The binder, a nanobody, covers a surface of bacterial UmuD, a component of DNA polymerase V, where strands bearing aliphatic and aromatic side chains meet loops rich in polar and charged residues.

Target sequence: MASEKGLYVTEIIPYEQHTHIECQLLLQRAPAGFPSPGDDYIDKTLDLNELVIKHPAATFFLRVQGESMKDAGIFDGDILVVDRSLEAVSNDIVVAVLNGDLVVKKLEITNDSRIRLVASNSSYTPIEITQDMKFEIWGVVTYSLHPHKFKRIP

Starting nanobody: QVQLQESGGGLVQAGGSLRLSCAASGSLSSFITTGWYRQAPGKEREFVATIISVGYTNYADSVKGRFTISRDNAKNTVYLQMNSLKPEDTAVYYCAVGRGIVTQPPEAYRYWGQGTQVTVSS

Here is the predicted structure of the unmutated complex.
């Protein structure tokens, strides 16, 4: 039996808004690019909640462990932003229930409408969804948060 | 662009059966998910049943064992067979289709029918 770890969910946290914090977003407006004052590049503010939370009642944060999605930029210890109100289409990263287990995979829908769950890691075999499986898309992953300086998100 | 129209609703006594139909104006074979939802007065639209392209079906706990979803791509029709009906099944029933896989919340569907009333008398 292969004992490789997939990417698995360790915590599910519903979104609840507690704060509104606006920070400046630096934009490059002139790619032909003389040095310009910083105010030419800053023309709006950003609240991260407003950026990543499109449907608050359907948004959840999932803490994950494992390496099976590293080629999609999802790493051990990340927090995923998951929206349960979205239609899952081919090439989306999804959280799925598969035979009672909660898994994070890339969704593939072939031209003949077959459905596969694929790790973004070539070491893992795709799973084709068949009628005898218990299968549900739990939600669509829209963002991931990966810590660099602090190593872990509390 | 697809249009959906439900039919088969009506008044039925508790314990009875109805079969709802949903006719599509476009080809259903291009849609991965088809489903039925219902809305009772003063309540939000709730999940009833889905079927996806591999034939996988899912049902709300409140209807499991009593309702059966099916679709016939050749006839461009989605069906909901409702048996052992209860007064709490009274609602407007809507069919919906999605080009991808849809979770439970109705907000993910883009194509809805107009609805058909089902009333179950006690």
């Amino acid at each position: 039996m292969a004992s490789e770890k997939g990417l698995y969910v360790t915590e599910i946290i519903p979104y609840e808004q507690h704060t509104h914090i606006e920070c400046q977003l630096l934009l490059q407006r002139a790619p032909a690019g003389f040095p310009s004052p910083g105010d030419d590049y800053i023309d709006k503010t950003l609240d991260l909640n407003e950026l990543v939370i499109k449907h608050p009642a359907a948004t959840f944060f999932l803490r994950v462990q494992g390496e099976s999605m590293k080629d999609a930029g999802i790493f051990d210890g990340d927090i995923l932003v998951v929206d349960r109100s979205l239609e899952a289409v081919s090439n989306d990263i999804v959280v799925a229930v598969l035979n009672g287990d909660l898994v994070v995979k890339k969704l593939e829908i072939t031209n003949d409408s077959r459905i596969r769950l694929v790790a973004s890691n070539s070491s893992y075999t795709p799973i084709e969804i068949t009628q005898d499986m218990k299968f549900e898309i739990w939600g669509v992953v829209t963002y991931s948060l990966h810590p660099h300086k602090f190593k872990r998100i509390p | 662009q697809v249009q959906l129209q439900e039919s088969g609703g009506g008044l039925v006594q508790a314990g009875g059966s109805l079969r709802l139909s949903c006719a599509a104006s476009g080809s259903l074979s291009s849609f991965i998910t088809t489903g039925w939802y219902r809305q009772a007065p003063g309540k939000e639209r709730e999940f009833v049943a889905t079927i996806i392209s591999v034939g996988y079906t899912n049902y709300a706990d409140s209807v499991k064992g009593r309702f059966t979803i099916s679709r016939d791509n050749a006839k461009n029709t989605v069906y909901l067979q409702m048996n052992s009906l209860k007064p709490e099944d009274t609602a407007v029933y809507y069919c919906a289709v999605g080009r991808g896989i849809v979770t439970q919340p109705p907000e993910a569907y883009r194509y809805w029918g107009q609805g058909t009333q089902v009333t179950v008398s006690s």

All structures and binding effects described here are predicted by computation; none is measured. Numbering is sequential along each chain and follows no antibody scheme. Each candidate is made from the running best and compared with it.

Initially, binder I101 in CDR3 lies against target L107, I115 and I137, while the surrounding loop hydrogen-bonds to target R84, E87 and A88. Binder I32 in CDR1 meets target I109, and binder I52 and Y56 in CDR2 meet target I115 and F135, respectively.

Candidate 1 carries S29I+S53Y+Y56V, and computed binding goes down sharply. Beforehand, binder S29 has no stable contact, S53 grazes target S113, and Y56 rests on target F135 and hydrogen-bonds to its backbone. The variant cannot be placed reliably, so contacts do not explain the loss.

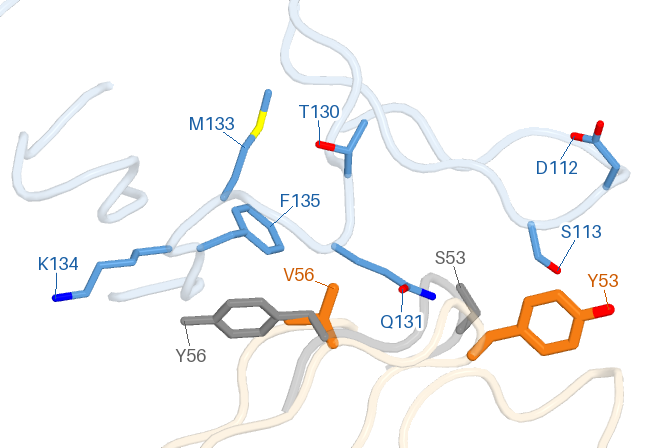
Y56V and S53Y overlaid on the earlier pose near target S113, Q131 and F135, with old side chains gray, new ones orange and target residues blue. Only one of the repeated predictions is pictured each time, with dashes for its possible hydrogen bonds; only those that persist from model to model count as bonds in the text.

Candidate 2, P105F in CDR3, is predicted to stabilize the complex. Proline contacts target R84, whereas phenylalanine also reaches target A58. The larger ring plausibly buries more of this loop surface. The substitution is carried forward.

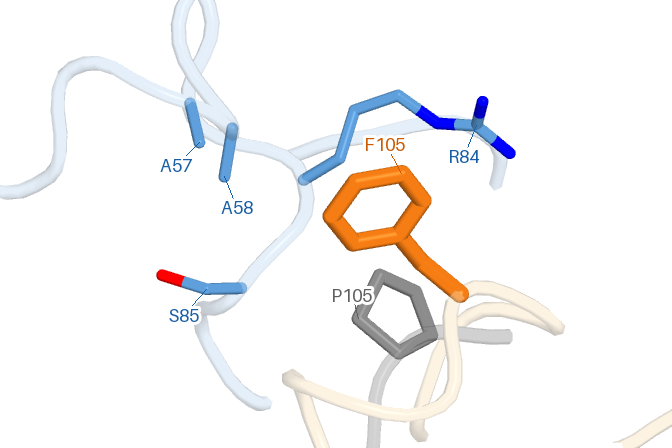
P105F beside target A57, A58, R84 and S85.

With V54T in CDR2, candidate 3 leaves predicted affinity about the same. Valine has no persistent partner, while threonine lies against target S113, R114 and I115. These added contacts bring no evident benefit, and the running best stands.

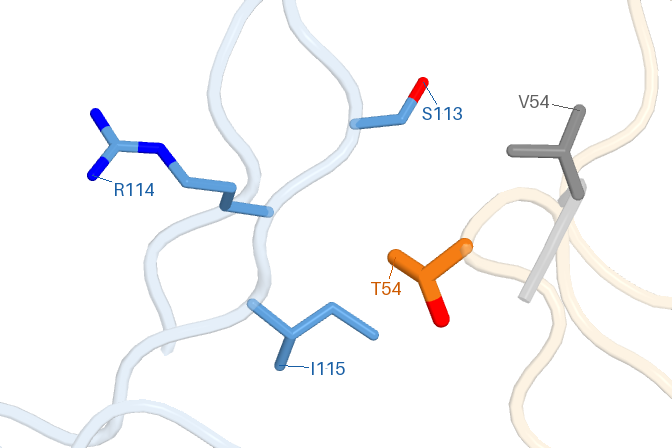
V54T beside target S113, R114 and I115.

Candidate 4 introduces R110K in CDR3, and computed binding is essentially unchanged. Arginine only brushes target S85, and lysine makes no lasting contact, consistent with a peripheral position. Arginine stays.

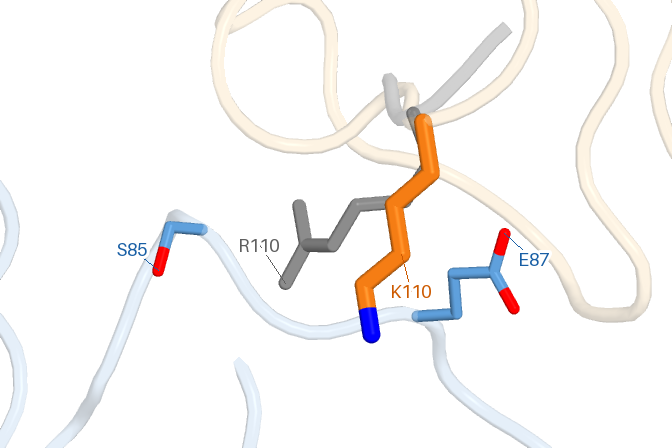
R110K near target S85 and E87.

Candidate 5, G55R+V102L+A108D, is much less likely to bind, by the model. In the running best, binder G55 skims target Q131, while binder V102 and A108 rest against target E87 and S85. No dependable arrangement emerges for the variant. Crowding or the new charges could be responsible, but their effects cannot be separated.

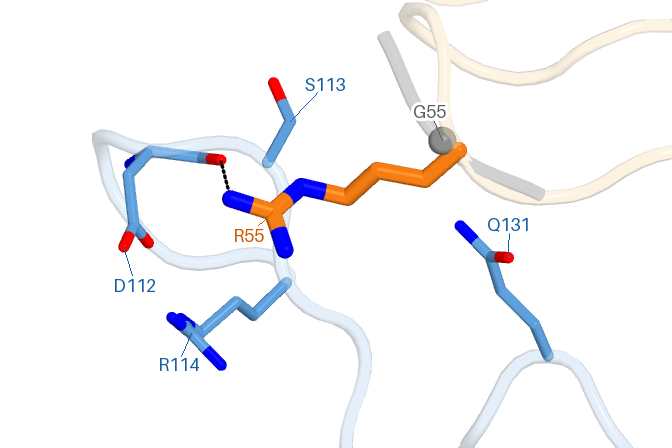
G55R near target D112, S113, R114 and Q131.

In candidate 6, V54T+Y56V+G98A, predicted affinity increases. Binder T54 gains contact with target I115 and I129. V56 gives up the tyrosine's hydrogen bonds to the backbone of target M133 and F135 but stays against Q131 and F135. A98 in CDR3, like the glycine, hardly reaches target E87. Elsewhere, binder I32 gains target I109 and S113, binder I52 shifts from target I115 to F135, and binder T57 loses a hydrogen bond to target Q131.

CDR1 and CDR2 may settle more favorably against the strands, although no single substitution can be credited. V54T is neutral alone, and Y56V also occurs in candidate 1, so context appears to matter. All three are carried forward.

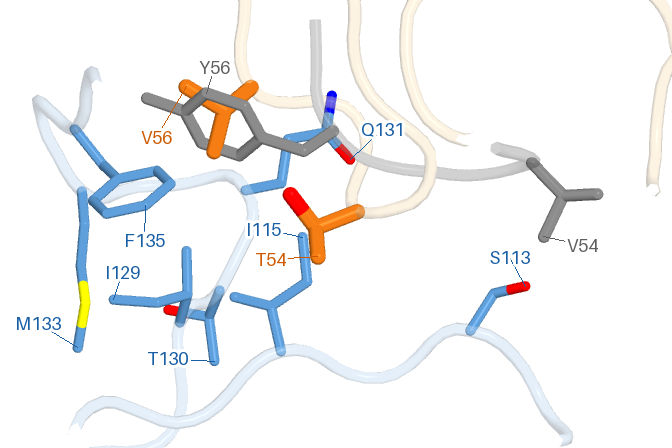
Y56V and V54T beside target I115, I129, Q131 and F135.

Candidate 7 combines T54N+T103E+E107N and is predicted to destabilize the complex greatly. Binder T103 hydrogen-bonds to the backbone of target R84 and contacts R84, I137 and W138. Glutamate keeps only I137 of these and approaches target E136, where like charges probably repel. Binder N54 retains target I115 and bonds to the I129 backbone, N107 loses a marginal contact with target S85, and binder S53 loses its bond to target S113. T103E is a plausible cause but is not isolated, and the set is discarded.

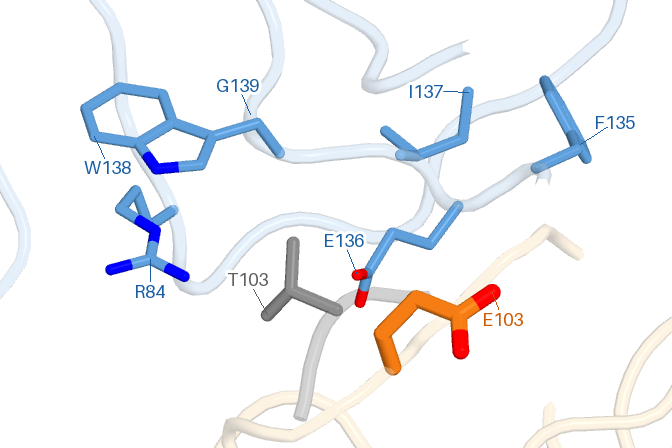
T103E among target R84, E136, I137 and W138.

For candidate 8, V102P in CDR3, computed binding goes up. Valine leans on target E87, whereas proline only lightly touches target L86, E87, A88 and I137. However, binder A98 now sits against target E87, and binder I52 regains target I115. Proline restricts the backbone and may favor a loop shape that seats other residues well. This becomes the running best.

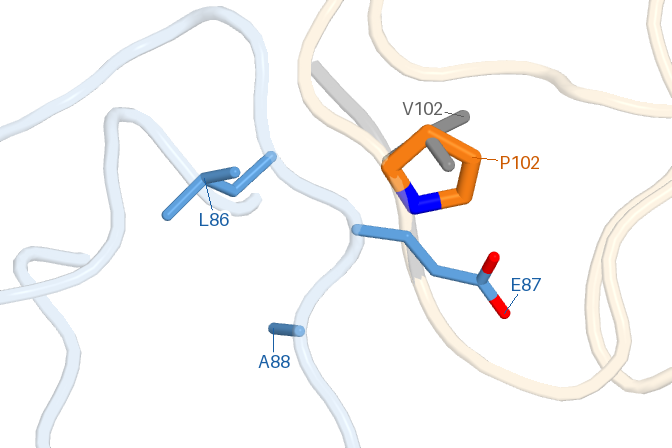
V102P beside target L86, E87 and A88.

Candidate 9 changes the same position with P102F, and predicted affinity is far lower. Phenylalanine contacts target E87, as valine did, while binder A98 loses that contact. Together, these results suggest that loop geometry matters more here than direct side-chain contact. Proline is retained.

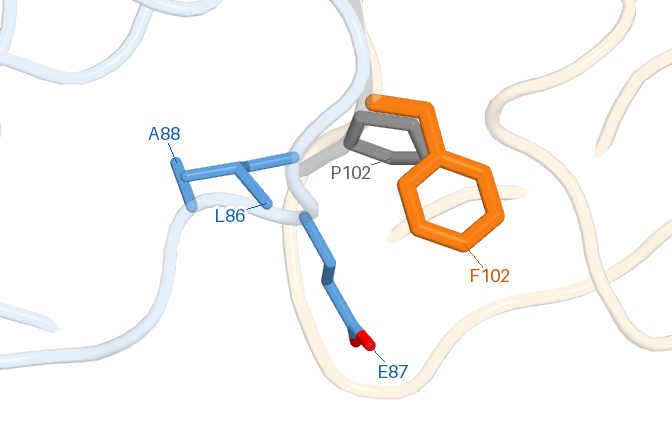
P102F beside target L86, E87 and A88.

Candidate 10, V56Y+N58L+F105Y, is less likely to bind, by the model. Y56 recovers its hydrogen bonds to target M133 and F135, and binder T57 bonds to target Q131. However, leucine cannot replace the hydrogen bond from binder N58 to the target F135 backbone, and Y105 keeps target R84 but loses A58. Binder I32 and S53 also lose their contacts with target S113. The losses apparently outweigh the new bonds, and none of the substitutions is kept.

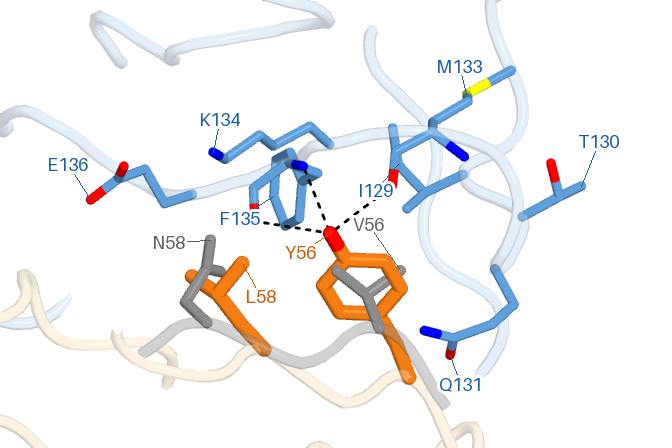
V56Y and N58L along target Q131, M133, F135 and E136.

With S53F+T54I+I101V in candidate 11, predicted affinity decreases. Binder I101 spans target L107, I109, I115, F135 and I137; the shorter valine reaches only I137, though its backbone bond to target A88 persists. F53 trades serine's hydrogen bond to the target S113 backbone for contact with S113 and I115, and I54 adds target I129. Poorer filling of the hydrophobic patch may contribute, as may the lost bond. The running best is unchanged.

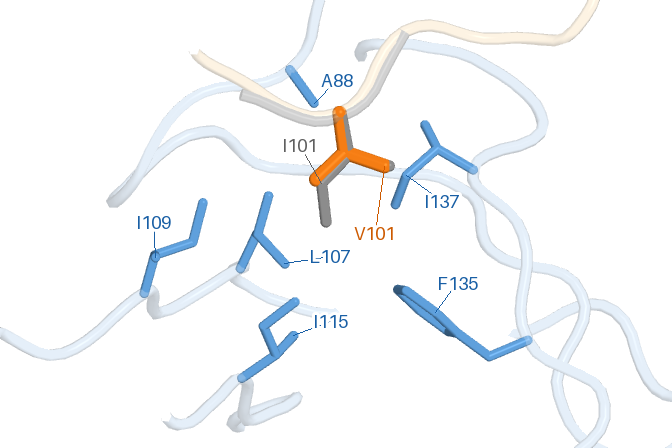
I101V with target A88, L107, I109, I115, F135 and I137.

Candidate 12 carries V56H+N58R+A108H, and computed binding goes down steeply. H56 adds hydrogen bonds to the backbone of target T130 and M133, but R58 exchanges the bond to target F135 for contact with E136. Binder A108 fits against target S85 and L86, whereas histidine only skims S85 and E87. Binder A98 and R99 lose their interactions with target E87, suggesting that bulk at position 108 disturbs CDR3. The set is dropped.

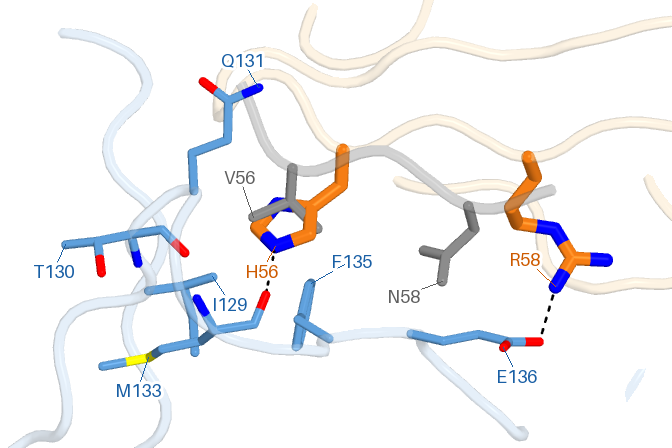
V56H and N58R near target T130, M133, F135 and E136.

Candidate 13, Q104R in CDR3, has about the same predicted affinity as the running best. A hydrogen bond to target E136 becomes a salt bridge, and binder N58 also meets that residue. The cost of removing water from the charges may offset their attraction. Glutamine stays.

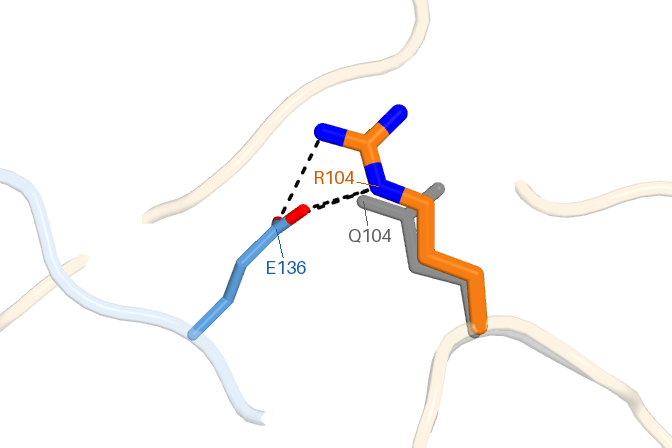
Q104R beside target E136.

E107D in CDR3 defines candidate 14, and computed binding holds level. Aspartate sits more closely against target S85 than glutamate does, but preserves the charge and apparently adds little. It is not adopted.

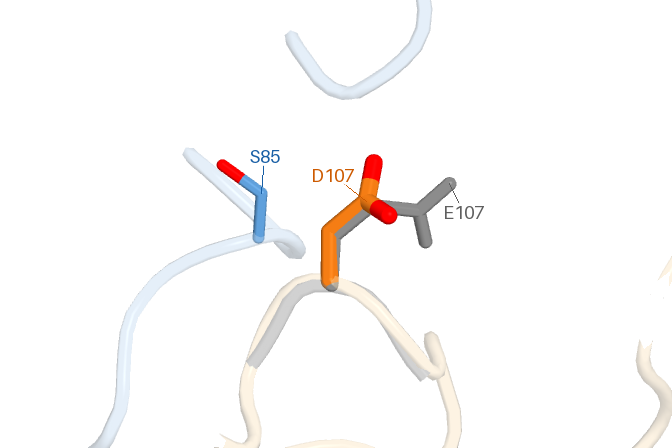
E107D beside target S85.

Candidate 15, S29L+T54Y+T103V, is predicted to destabilize the complex severely. Valine resembles threonine in size but lacks its hydroxyl: V103 still touches target R84 but loses the backbone hydrogen bond, along with target I137 and W138. Y54 leaves target I115 for S113 and a hydrogen bond to Q131, and L29 loses a faint contact with target S113. Binder K64 also approaches the like-charged target K134. As in candidate 7, positions 54 and 103 change together, so either could be responsible.

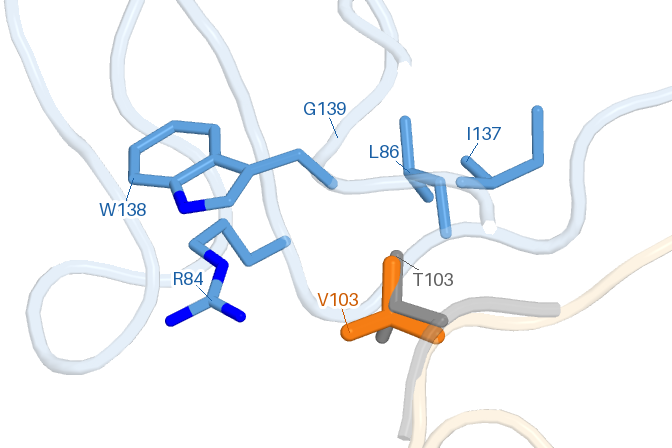
T103V among target R84, L86, I137 and W138.

The best design overall is candidate 8, which carries V54T+Y56V+G98A+V102P+P105F and has much higher predicted affinity than the starting nanobody.

Final sequence: QVQLQESGGGLVQAGGSLRLSCAASGSLSSFITTGWYRQAPGKEREFVATIISTGVTNYADSVKGRFTISRDNAKNTVYLQMNSLKPEDTAVYYCAVARGIPTQFPEAYRYWGQGTQVTVSS

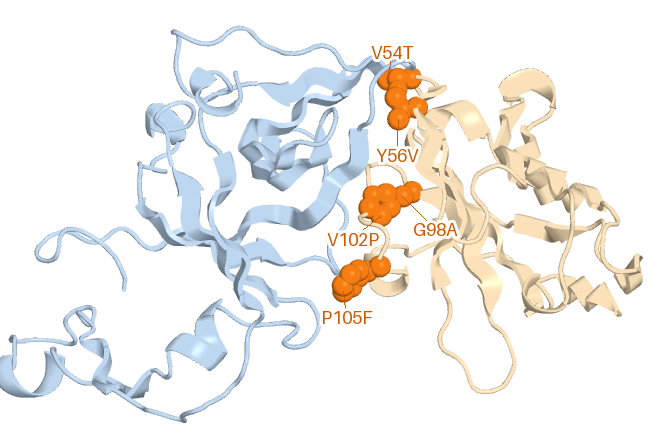
The final complex, with the target pale blue, the binder pale orange and side chains that differ from the start as orange spheres.

Against this target, the predictions favor a CDR3 that fills the hydrophobic strand surface with isoleucine at 101 while the backbone of residues 99 to 101 hydrogen-bonds to target E87 and A88. Single substitutions support proline at binder 102 and phenylalanine at 105, the latter against target A58 and R84. Combined substitutions, less decisively, support threonine at 103 for its bond to target R84 and a small side chain at 108. In CDR2, the favored pattern pairs compact T54 and V56 with S53 and N58, which hydrogen-bond to the target backbone, while binder I32 and I52 add nonpolar contact.

The predictions disfavor phenylalanine at 102, and combinations that shorten I101, enlarge A108, remove those bonds to the target backbone or place an acid near target E136. Extra contacts or a new salt bridge do not by themselves ensure higher predicted affinity.